Mutating a minibinder against ribonuclease VapC

A phenylalanine, next to a tryptophan and surrounded by leucines, marked the hydrophobic site on the target, ribonuclease VapC from Rhodospirillales. All structures and binding effects here were model predictions, and experiments might show something different.

Target sequence: MVVVDASVAVKWFVPEENWPVARRLLTLDLAMVAPDILAMETMSALLRKHRRREVVDQLPGQALGLLAALRVEAVPHGPLLREATALSLRCRHAVCDCFYLLVAQRRGLPLATFDRRLAALAGSLAIPLWSPDRVQEAP

Starting minibinder, 64 residues: MAKTEEELKREAREAIREVVKAQLSRQLGGRPVRRADLTDEVLDELRRAYPDVGEDFFEEFRRQ

Predicted complex (target, then binder):
Amino acid sequence: MVVVDASVAVKWFVPEENWPVARRLLTLDLAMVAPDILAMETMSALLRKHRRREVVDQLPGQALGLLAALRVEAVPHGPLLREATALSLRCRHAVCDCFYLLVAQRRGLPLATFDRRLAALAGSLAIPLWSPDRVQEAP
Amino acid sequence: MAKTEEELKREAREAIREVVKAQLSRQLGGRPVRRADLTDEVLDELRRAYPDVGEDFFEEFRRQ
């Protein structure tokens, strides 16, 4: 299993930098999990791209349906909010990103992200990062 | 260089097609999707899951 964030999910629908790496995650037989804010954060990012005229009008709605159909396991954020707030204060990092770290930490799962600040924070918390090269580098 | 509306439409359609293919592969246990897997029942399920993509998308998807 792997925890995925919005930076990964956006690249499923928008061919920006590293999108083939994000797409490869979908082709693996690997269960995906995320805090239940994933869809909201993904739509927020796509709507920002739409305001910048980087995606067509239809894309955010189409992506919402596709994301639901991918069956990413949704972990409720409400029970995590107090701990996410405390982590956000300690690390001076956005509280929404802290939910992804907590899900990964509590489940003992690697985190897949293209957000360099989130990846660095995961490293400082000893949370493993998912890498496609790790799959190809089997003994 | 700024992308044209036609380039953005093509990119969206390609991305959605690849996500749909990946979703089907995951439902099949991770194996590549074959043409025989695209039964009318499977396509009906996809239409329900992706109501915003339009009917012509699914017909083109089956033909390829």
């Amino acid at each position: 299993m792997v925890v995925v964030d919005a930076s990964v999910a956006v690249k499923w629908f928008v061919p920006e930098e590293n999108w083939p790496v994000a797409r490869r995650l979908l082709t693996l037989d690997l269960a995906m999990v995320a805090p239940d804010i994933l869809a909201m954060e993904t739509m927020s990012a796509l709507l920002r791209k739409h305001r910048r005229r980087e995606v067509v009008d239809q894309l955010p709605g189409q992506a919402l349906g596709l994301l639901a159909a991918l069956r990413v396991e949704a972990v409720p954020h409400g029970p995590l909010l107090r701990e996410a707030t405390a982590l956000s204060l300690r690390c001076r990092h956005a509280v929404c990103d802290c939910f992804y770290l907590l899900v990964a930490q509590r489940r003992g799962l690697p985190l897949a992200t293209f957000d360099r600040r989130l990846a660095a924070l995961a490293g400082s918390l000893a949370i493993p990062l998912w890498s496609p090269d790790r799959v190809q580098e089997a003994p | 260089m700024a992308k044209t509306e036609e380039e953005l439409k093509r990119e969206a359609r390609e991305a959605i097609r690849e996500v749909v293919k990946a979703q089907l592969s995951r439902q099949l246990g991770g194996r590549p999707v074959r043409r025989a897997d695209l039964t009318d029942e499977v396509l009906d399920e996809l239409r329900r899951a992706y109501p915003d993509v339009g009917e012509d998308f699914f017909e083109e998807f089956r033909r390829q």

The binder's first helix made most of the starting interface. Its Ala15, Ile16 and Val19 covered a patch that included target Trp12, Phe13 and Leu66. Toward one end, binder Leu8 lay against target Glu54 and Val55. Toward the other, binder Arg26 hydrogen bonded to the target backbone. Each trial was built on and compared with the baseline, the best design up to that point.

Trial 1, A12R, was predicted to be a large impairment. Binder Ala12, in the first helix, had only grazed target Val56 and Leu59, and the arginine variant could not be placed reliably. A long, charged side chain probably had no room beside those nonpolar residues.

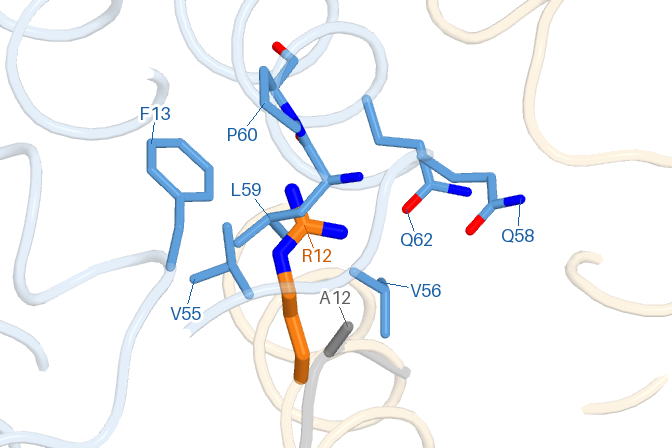
A12R laid onto the earlier pose, with the old side chain gray, the new one orange, and target residues including Val56 and Leu59 blue. Dashes in these pictures mark polar contacts in a single prediction; only those that persist from model to model count as bonds in the text.

In trial 2, the Q23V variant was expected to bind more tightly than the baseline. Binder Gln23 had touched target Leu70, while valine reached both Ala69 and Leu70, suggesting that a compact hydrophobic group suited this nonpolar spot. Binder Ile16 gained target Leu59 and binder Val20 gained target Leu66, although binder Lys9 and Tyr50 lost target Val56 and Ala69, respectively. Q23V was carried forward.

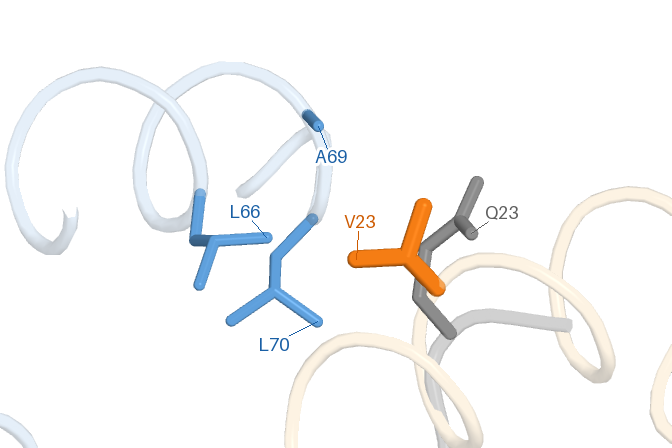
Q23V beside target Leu66, Ala69 and Leu70.

In trial 3, modelled binding under L8R/V19I was greatly impaired. Binder Arg8 kept leucine's partners and added a hydrogen bond to the backbone of target Arg53. However, binder residue 19 lost target Leu70, and binder Val20 lost target Leu66. Isoleucine's extra carbon may have disturbed the central packing, but neither mutation was tested alone.

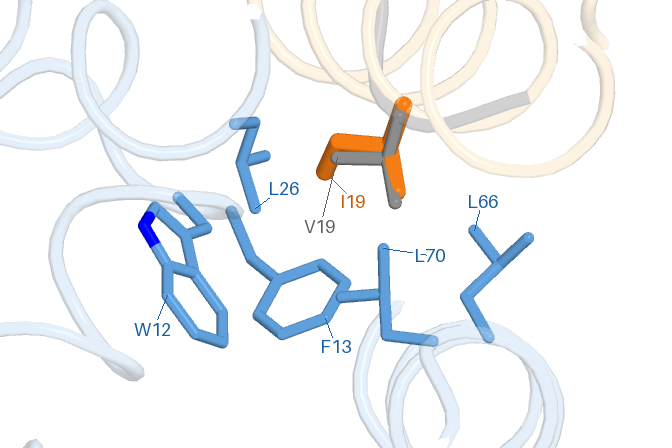
V19I among target Trp12, Phe13, Leu66 and Leu70.

Trial 4, variant L8F/R26P: binder predicted to be far looser than the baseline. No dependable complex emerged. Binder Arg26 had hydrogen bonded to the backbone of target Leu25, Leu26, Leu28 and Leu30. Proline cannot donate such bonds and tends to break helices, which made it a likelier culprit than phenylalanine.

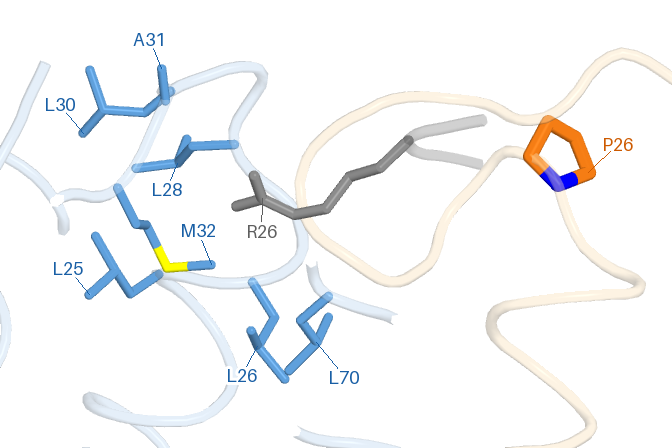
R26P superimposed on the earlier pose, near target Leu25, Leu26, Leu28 and Leu30.

Trial 5, V23F, was computed to be an impairment. Binder Phe23 still met target Ala69 but gave up valine's contact with target Leu70. The ring was perhaps too large to settle against both, and Val23 stayed.

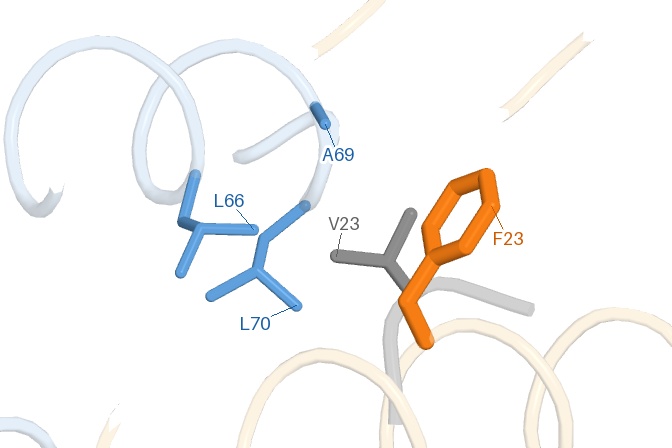
V23F next to target Leu66, Ala69 and Leu70.

In trial 6, the E11L/A12I/I16M variant was expected to bind much less tightly than the baseline. Its position on the target was uncertain. Binder Glu11 had rested on target Pro15, and binder Ile16 on target Leu59 and Leu66. Crowding at binder position 12 would agree with A12R, though any of the mutations could have contributed.

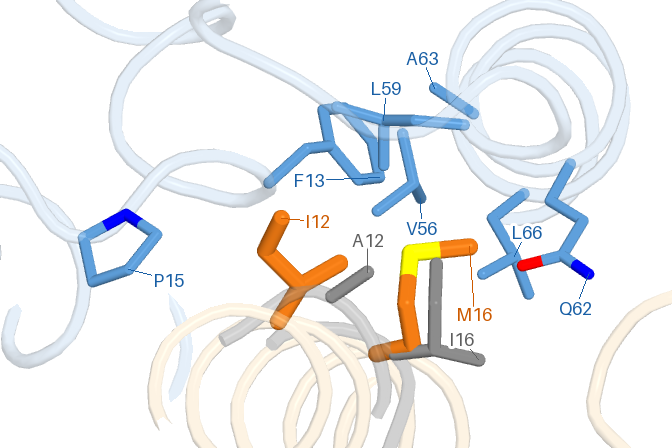
I16M and A12I near target Val56, Leu59 and Leu66.

In trial 7, predicted binding under K3L/A22W/G30K/D52G was severely impaired. The variant found no convincing fit. Tryptophan may have been too bulky where binder Ala22 had met target Leu26, and glycine removed the binder Asp52 side chain that had hydrogen bonded to target Gln62. The other mutated loop residues had made only glancing contact.

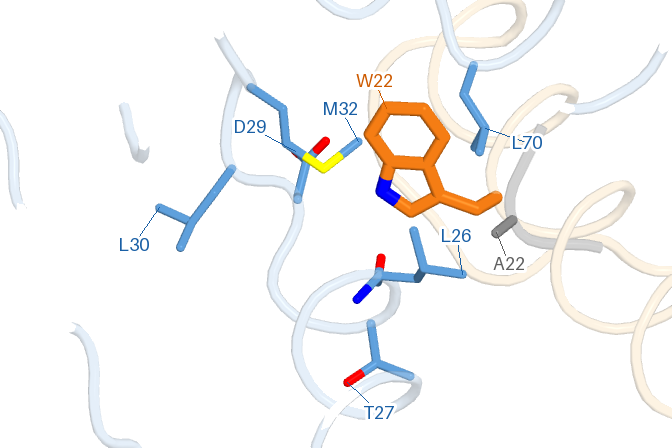
A22W beside target Leu26, Leu30 and Met32.

Trial 8, variant A15V/A22V/V23M: binder modelled as far looser than the baseline. Binder Ala15 had sat against target Phe13, Ala22 against target Leu26, and Val23 against target Ala69 and Leu70. With all three enlarged, no reliable arrangement remained, possibly because the helix could no longer approach closely.

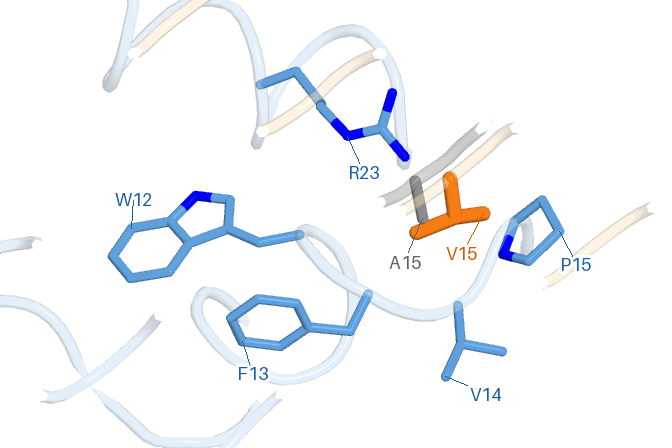
A15V facing target Trp12, Phe13 and Pro15.

Trial 9, L8F/Y50E, came out as a predicted impairment. Binder Phe8 kept target Glu54 but lost Val55. In the binder's loop, Glu50 traded tyrosine's contact with target Leu66 for target Ala68 and Ala69, hydrogen bonding to the latter's backbone. That bond apparently did not repay the lost hydrophobic packing.

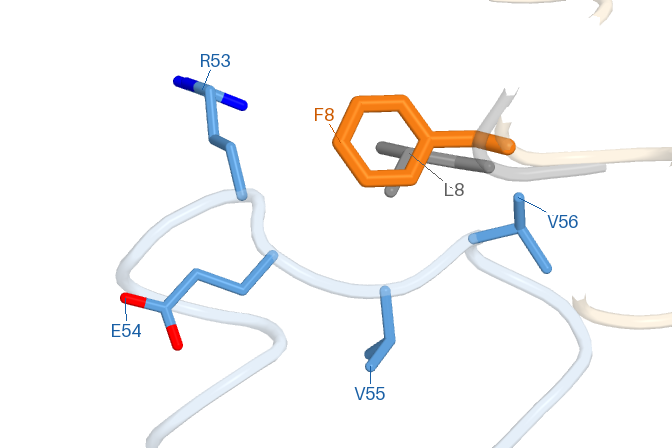
L8F alongside target Glu54 and Val55.

In trial 10, the A15D/A22P/R26E variant was expected to bind far more weakly than the baseline. No trustworthy pose resulted, and each mutation had a plausible cost. Aspartate brought a charge toward target Phe13, proline interrupted the binder helix, and glutamate could not donate arginine's hydrogen bonds to the target backbone.

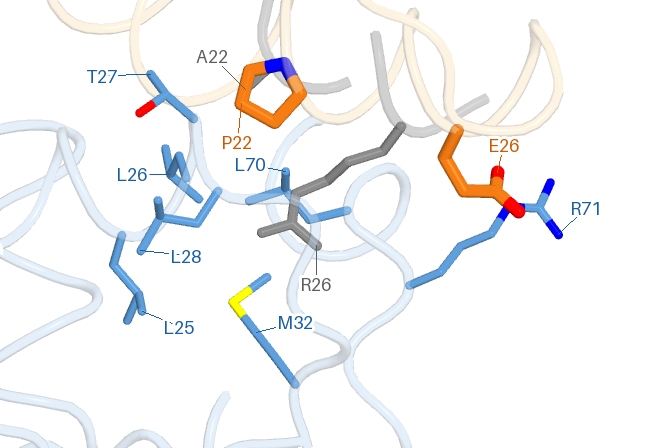
R26E and A22P overlaid on the earlier pose, near target Leu25, Leu26 and Leu28.

In trial 11, computed binding under E5V/L8Y/V19M/D52N was sharply impaired. Binder Val19 had nestled among target Trp12, Phe13, Leu66 and Leu70, and the longer methionine may have overfilled that space. With four mutations and no credible complex, the cause remained open.

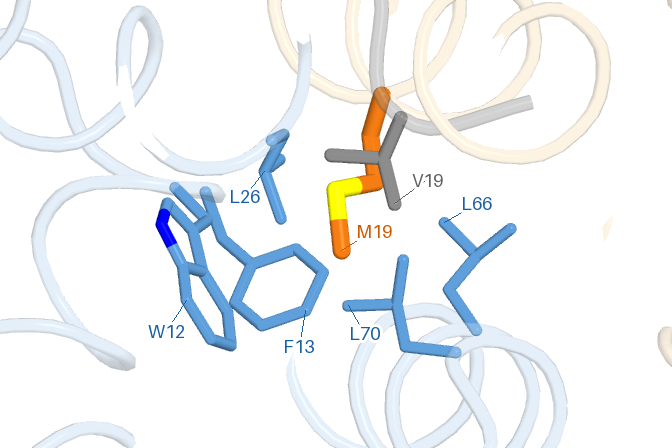
V19M amid target Trp12, Phe13, Leu66 and Leu70.

Trial 12, variant E11S/A15L: binder predicted to be much looser than the baseline. Its placement was unresolved. Serine shortened the binder side chain that had met target Pro15, while leucine added bulk opposite target Phe13. As with valine and aspartate, the result hinted that binder position 15 had room for little beyond a methyl group.

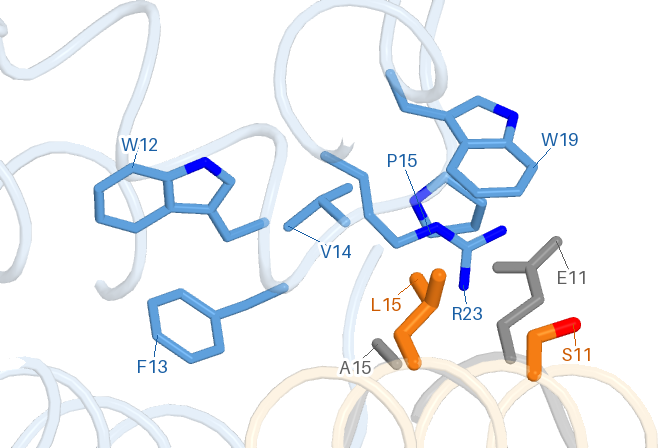
A15L and E11S near target Phe13 and Pro15.

Trial 13, E5L/I16L/V20P, was modelled as a major impairment. Binder Ile16 and Val20 had both leaned on target Leu66, and the variant had no well-defined binding mode. Proline in the main contact helix seemed the likeliest cause, since it lacks the amide hydrogen that helical bonding needs.

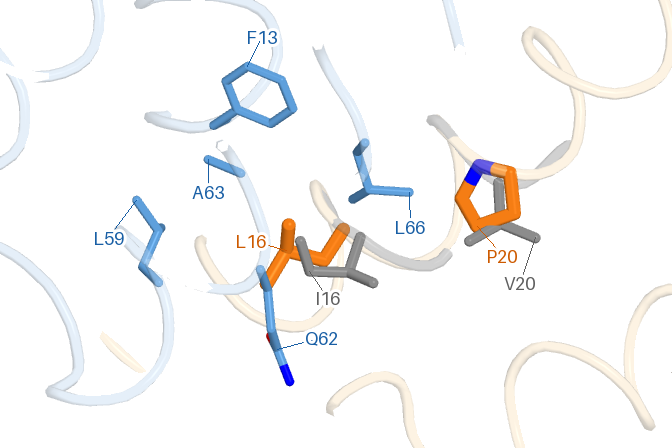
I16L and V20P opposite target Leu59, Gln62 and Leu66.

In trial 14, the E11D/L28I variant was expected to bind more tightly than the baseline. The shorter binder Asp11 still touched target Pro15, and binder residue 28 had no lasting target contact before or after. Binder Arg26 settled against target Leu26 and Asp29 but lost its hydrogen bond to target Leu28. These shifts did not clearly explain the gain. Both mutations joined the baseline.

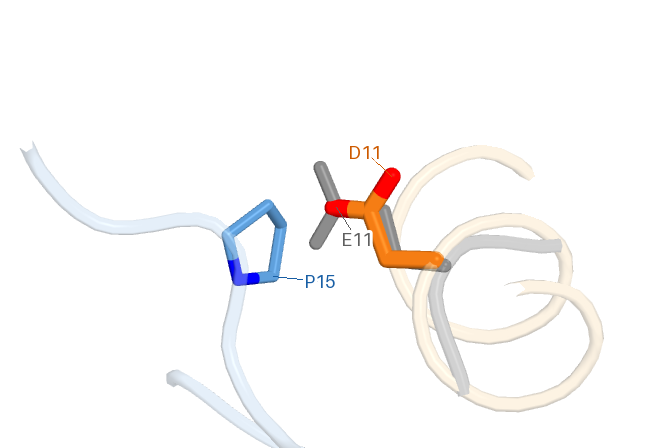
E11D beside target Pro15.

In trial 15, predicted binding under A2P/I16L/A49L was improved. Binder Leu16 kept target Leu59 and exchanged Leu66 for Gln62. Binder residue 49 lost its backbone hydrogen bond to that glutamine, but binder Pro51 now lay against it and binder Asp52 bonded to it through backbone and side chain. Binder Pro2 made no steady contact. Better engagement of the glutamine's amide may have helped, and all three mutations were kept.

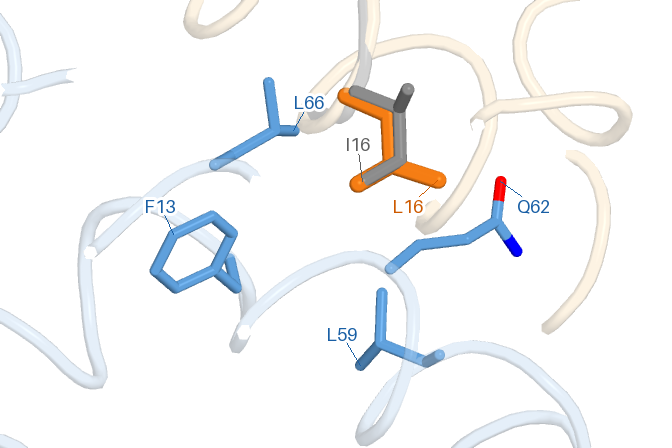
I16L among target Phe13, Leu59, Gln62 and Leu66.

Trial 16, variant L8M/Y50S/P51H/D52N: binder computed to be far looser than the baseline. Binder Met8 retained target Glu54 and Val55, but the binder's loop largely let go. Its Ser50 lost target Gln62 and Leu66, its His51 also lost the glutamine, and its Asn52 merely brushed it. The missing loop packing and hydrogen bonds probably accounted for the decline.

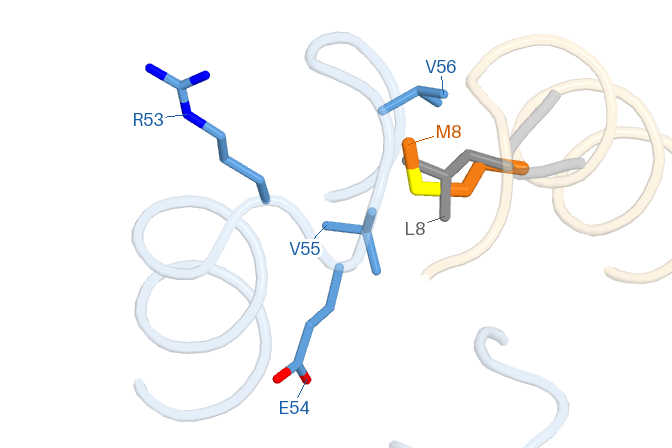
L8M next to target Glu54 and Val55.

Trial 17, K3S/L8H/D11S/R26M, was a large predicted impairment. The binder could not be positioned with confidence. Methionine could not replace binder Arg26's hydrogen bonds to target Leu25, Leu26 and Leu30, and histidine put a polar ring where leucine had met target Val55. Both ends of the helix may have suffered.

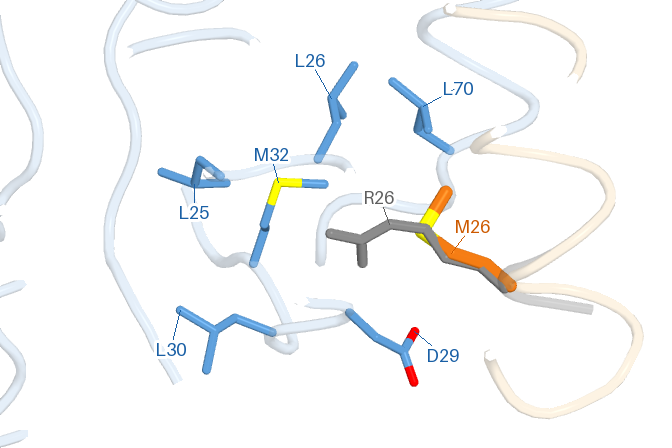
R26M mapped onto the earlier pose, near target Leu25, Leu26, Asp29 and Leu30.

In trial 18, the L8Q/D11I/E14R/V19D variant was expected to bind far less tightly than the baseline. No reliable pose emerged. Aspartate at binder position 19 would have buried a charge against target Trp12, Phe13 and Leu66, probably at considerable cost. Binder Arg14 may also have repelled target Arg23, which the glutamate had grazed.

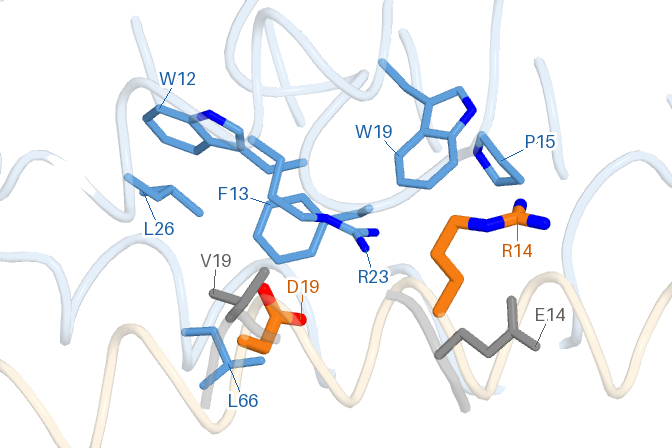
V19D and E14R set onto the earlier pose, near target Trp12, Phe13 and Arg23.

In trial 19, modelled binding under E5Q/Q27E/V42R/D56A was improved. Binder Gln5 newly brushed target Val56, while binder positions 27, 42 and 56 had no persistent target contact before or after. The contacts did not explain the gain, which might have reflected the binder's own fold or charge. All four mutations were retained.

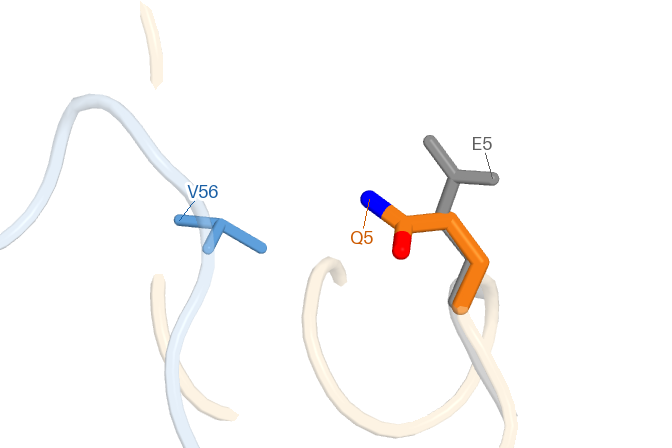
E5Q near target Val56.

The trial 19 design was the best overall and was predicted to bind far better than the start. It carried A2P/E5Q/E11D/I16L/Q23V/Q27E/L28I/V42R/A49L/D56A.

Final sequence: MPKTQEELKRDAREALREVVKAVLSREIGGRPVRRADLTDERLDELRRLYPDVGEAFFEEFRRQ

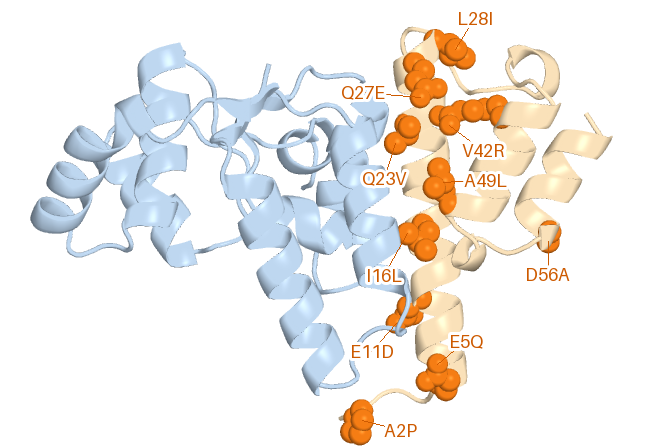
The final complex, with the target pale blue, the binder pale orange, and side chains that differ from the start as orange spheres.

The predictions favored an unbroken binder helix with a compact hydrophobic face. That meant Ala15 against target Phe13, Leu16 against target Leu59 and Gln62, Val19 against target Trp12, Phe13 and Leu66, Val20 against target Leu66, and Ala22 against target Leu26. Single mutations gave the clearest evidence: binder position 23 preferred valine to glutamine or phenylalanine, and position 12 strongly preferred alanine to arginine. The other preferences were inferred from combined mutations.

Around that face, the favored binder placed Leu8 on target Glu54 and Val55, Asp11 on target Pro15, and Glu18 by target Arg23. Its Arg26 donated hydrogen bonds to the target backbone, and its Tyr50, Pro51 and Asp52 supplied ring packing and hydrogen bonds around target Gln62. The predictions disfavored variants that enlarged the binder's interface alanines, put charge into the hydrophobic center, introduced proline into the contact helix, replaced its Arg26, or stripped the loop of its contacts.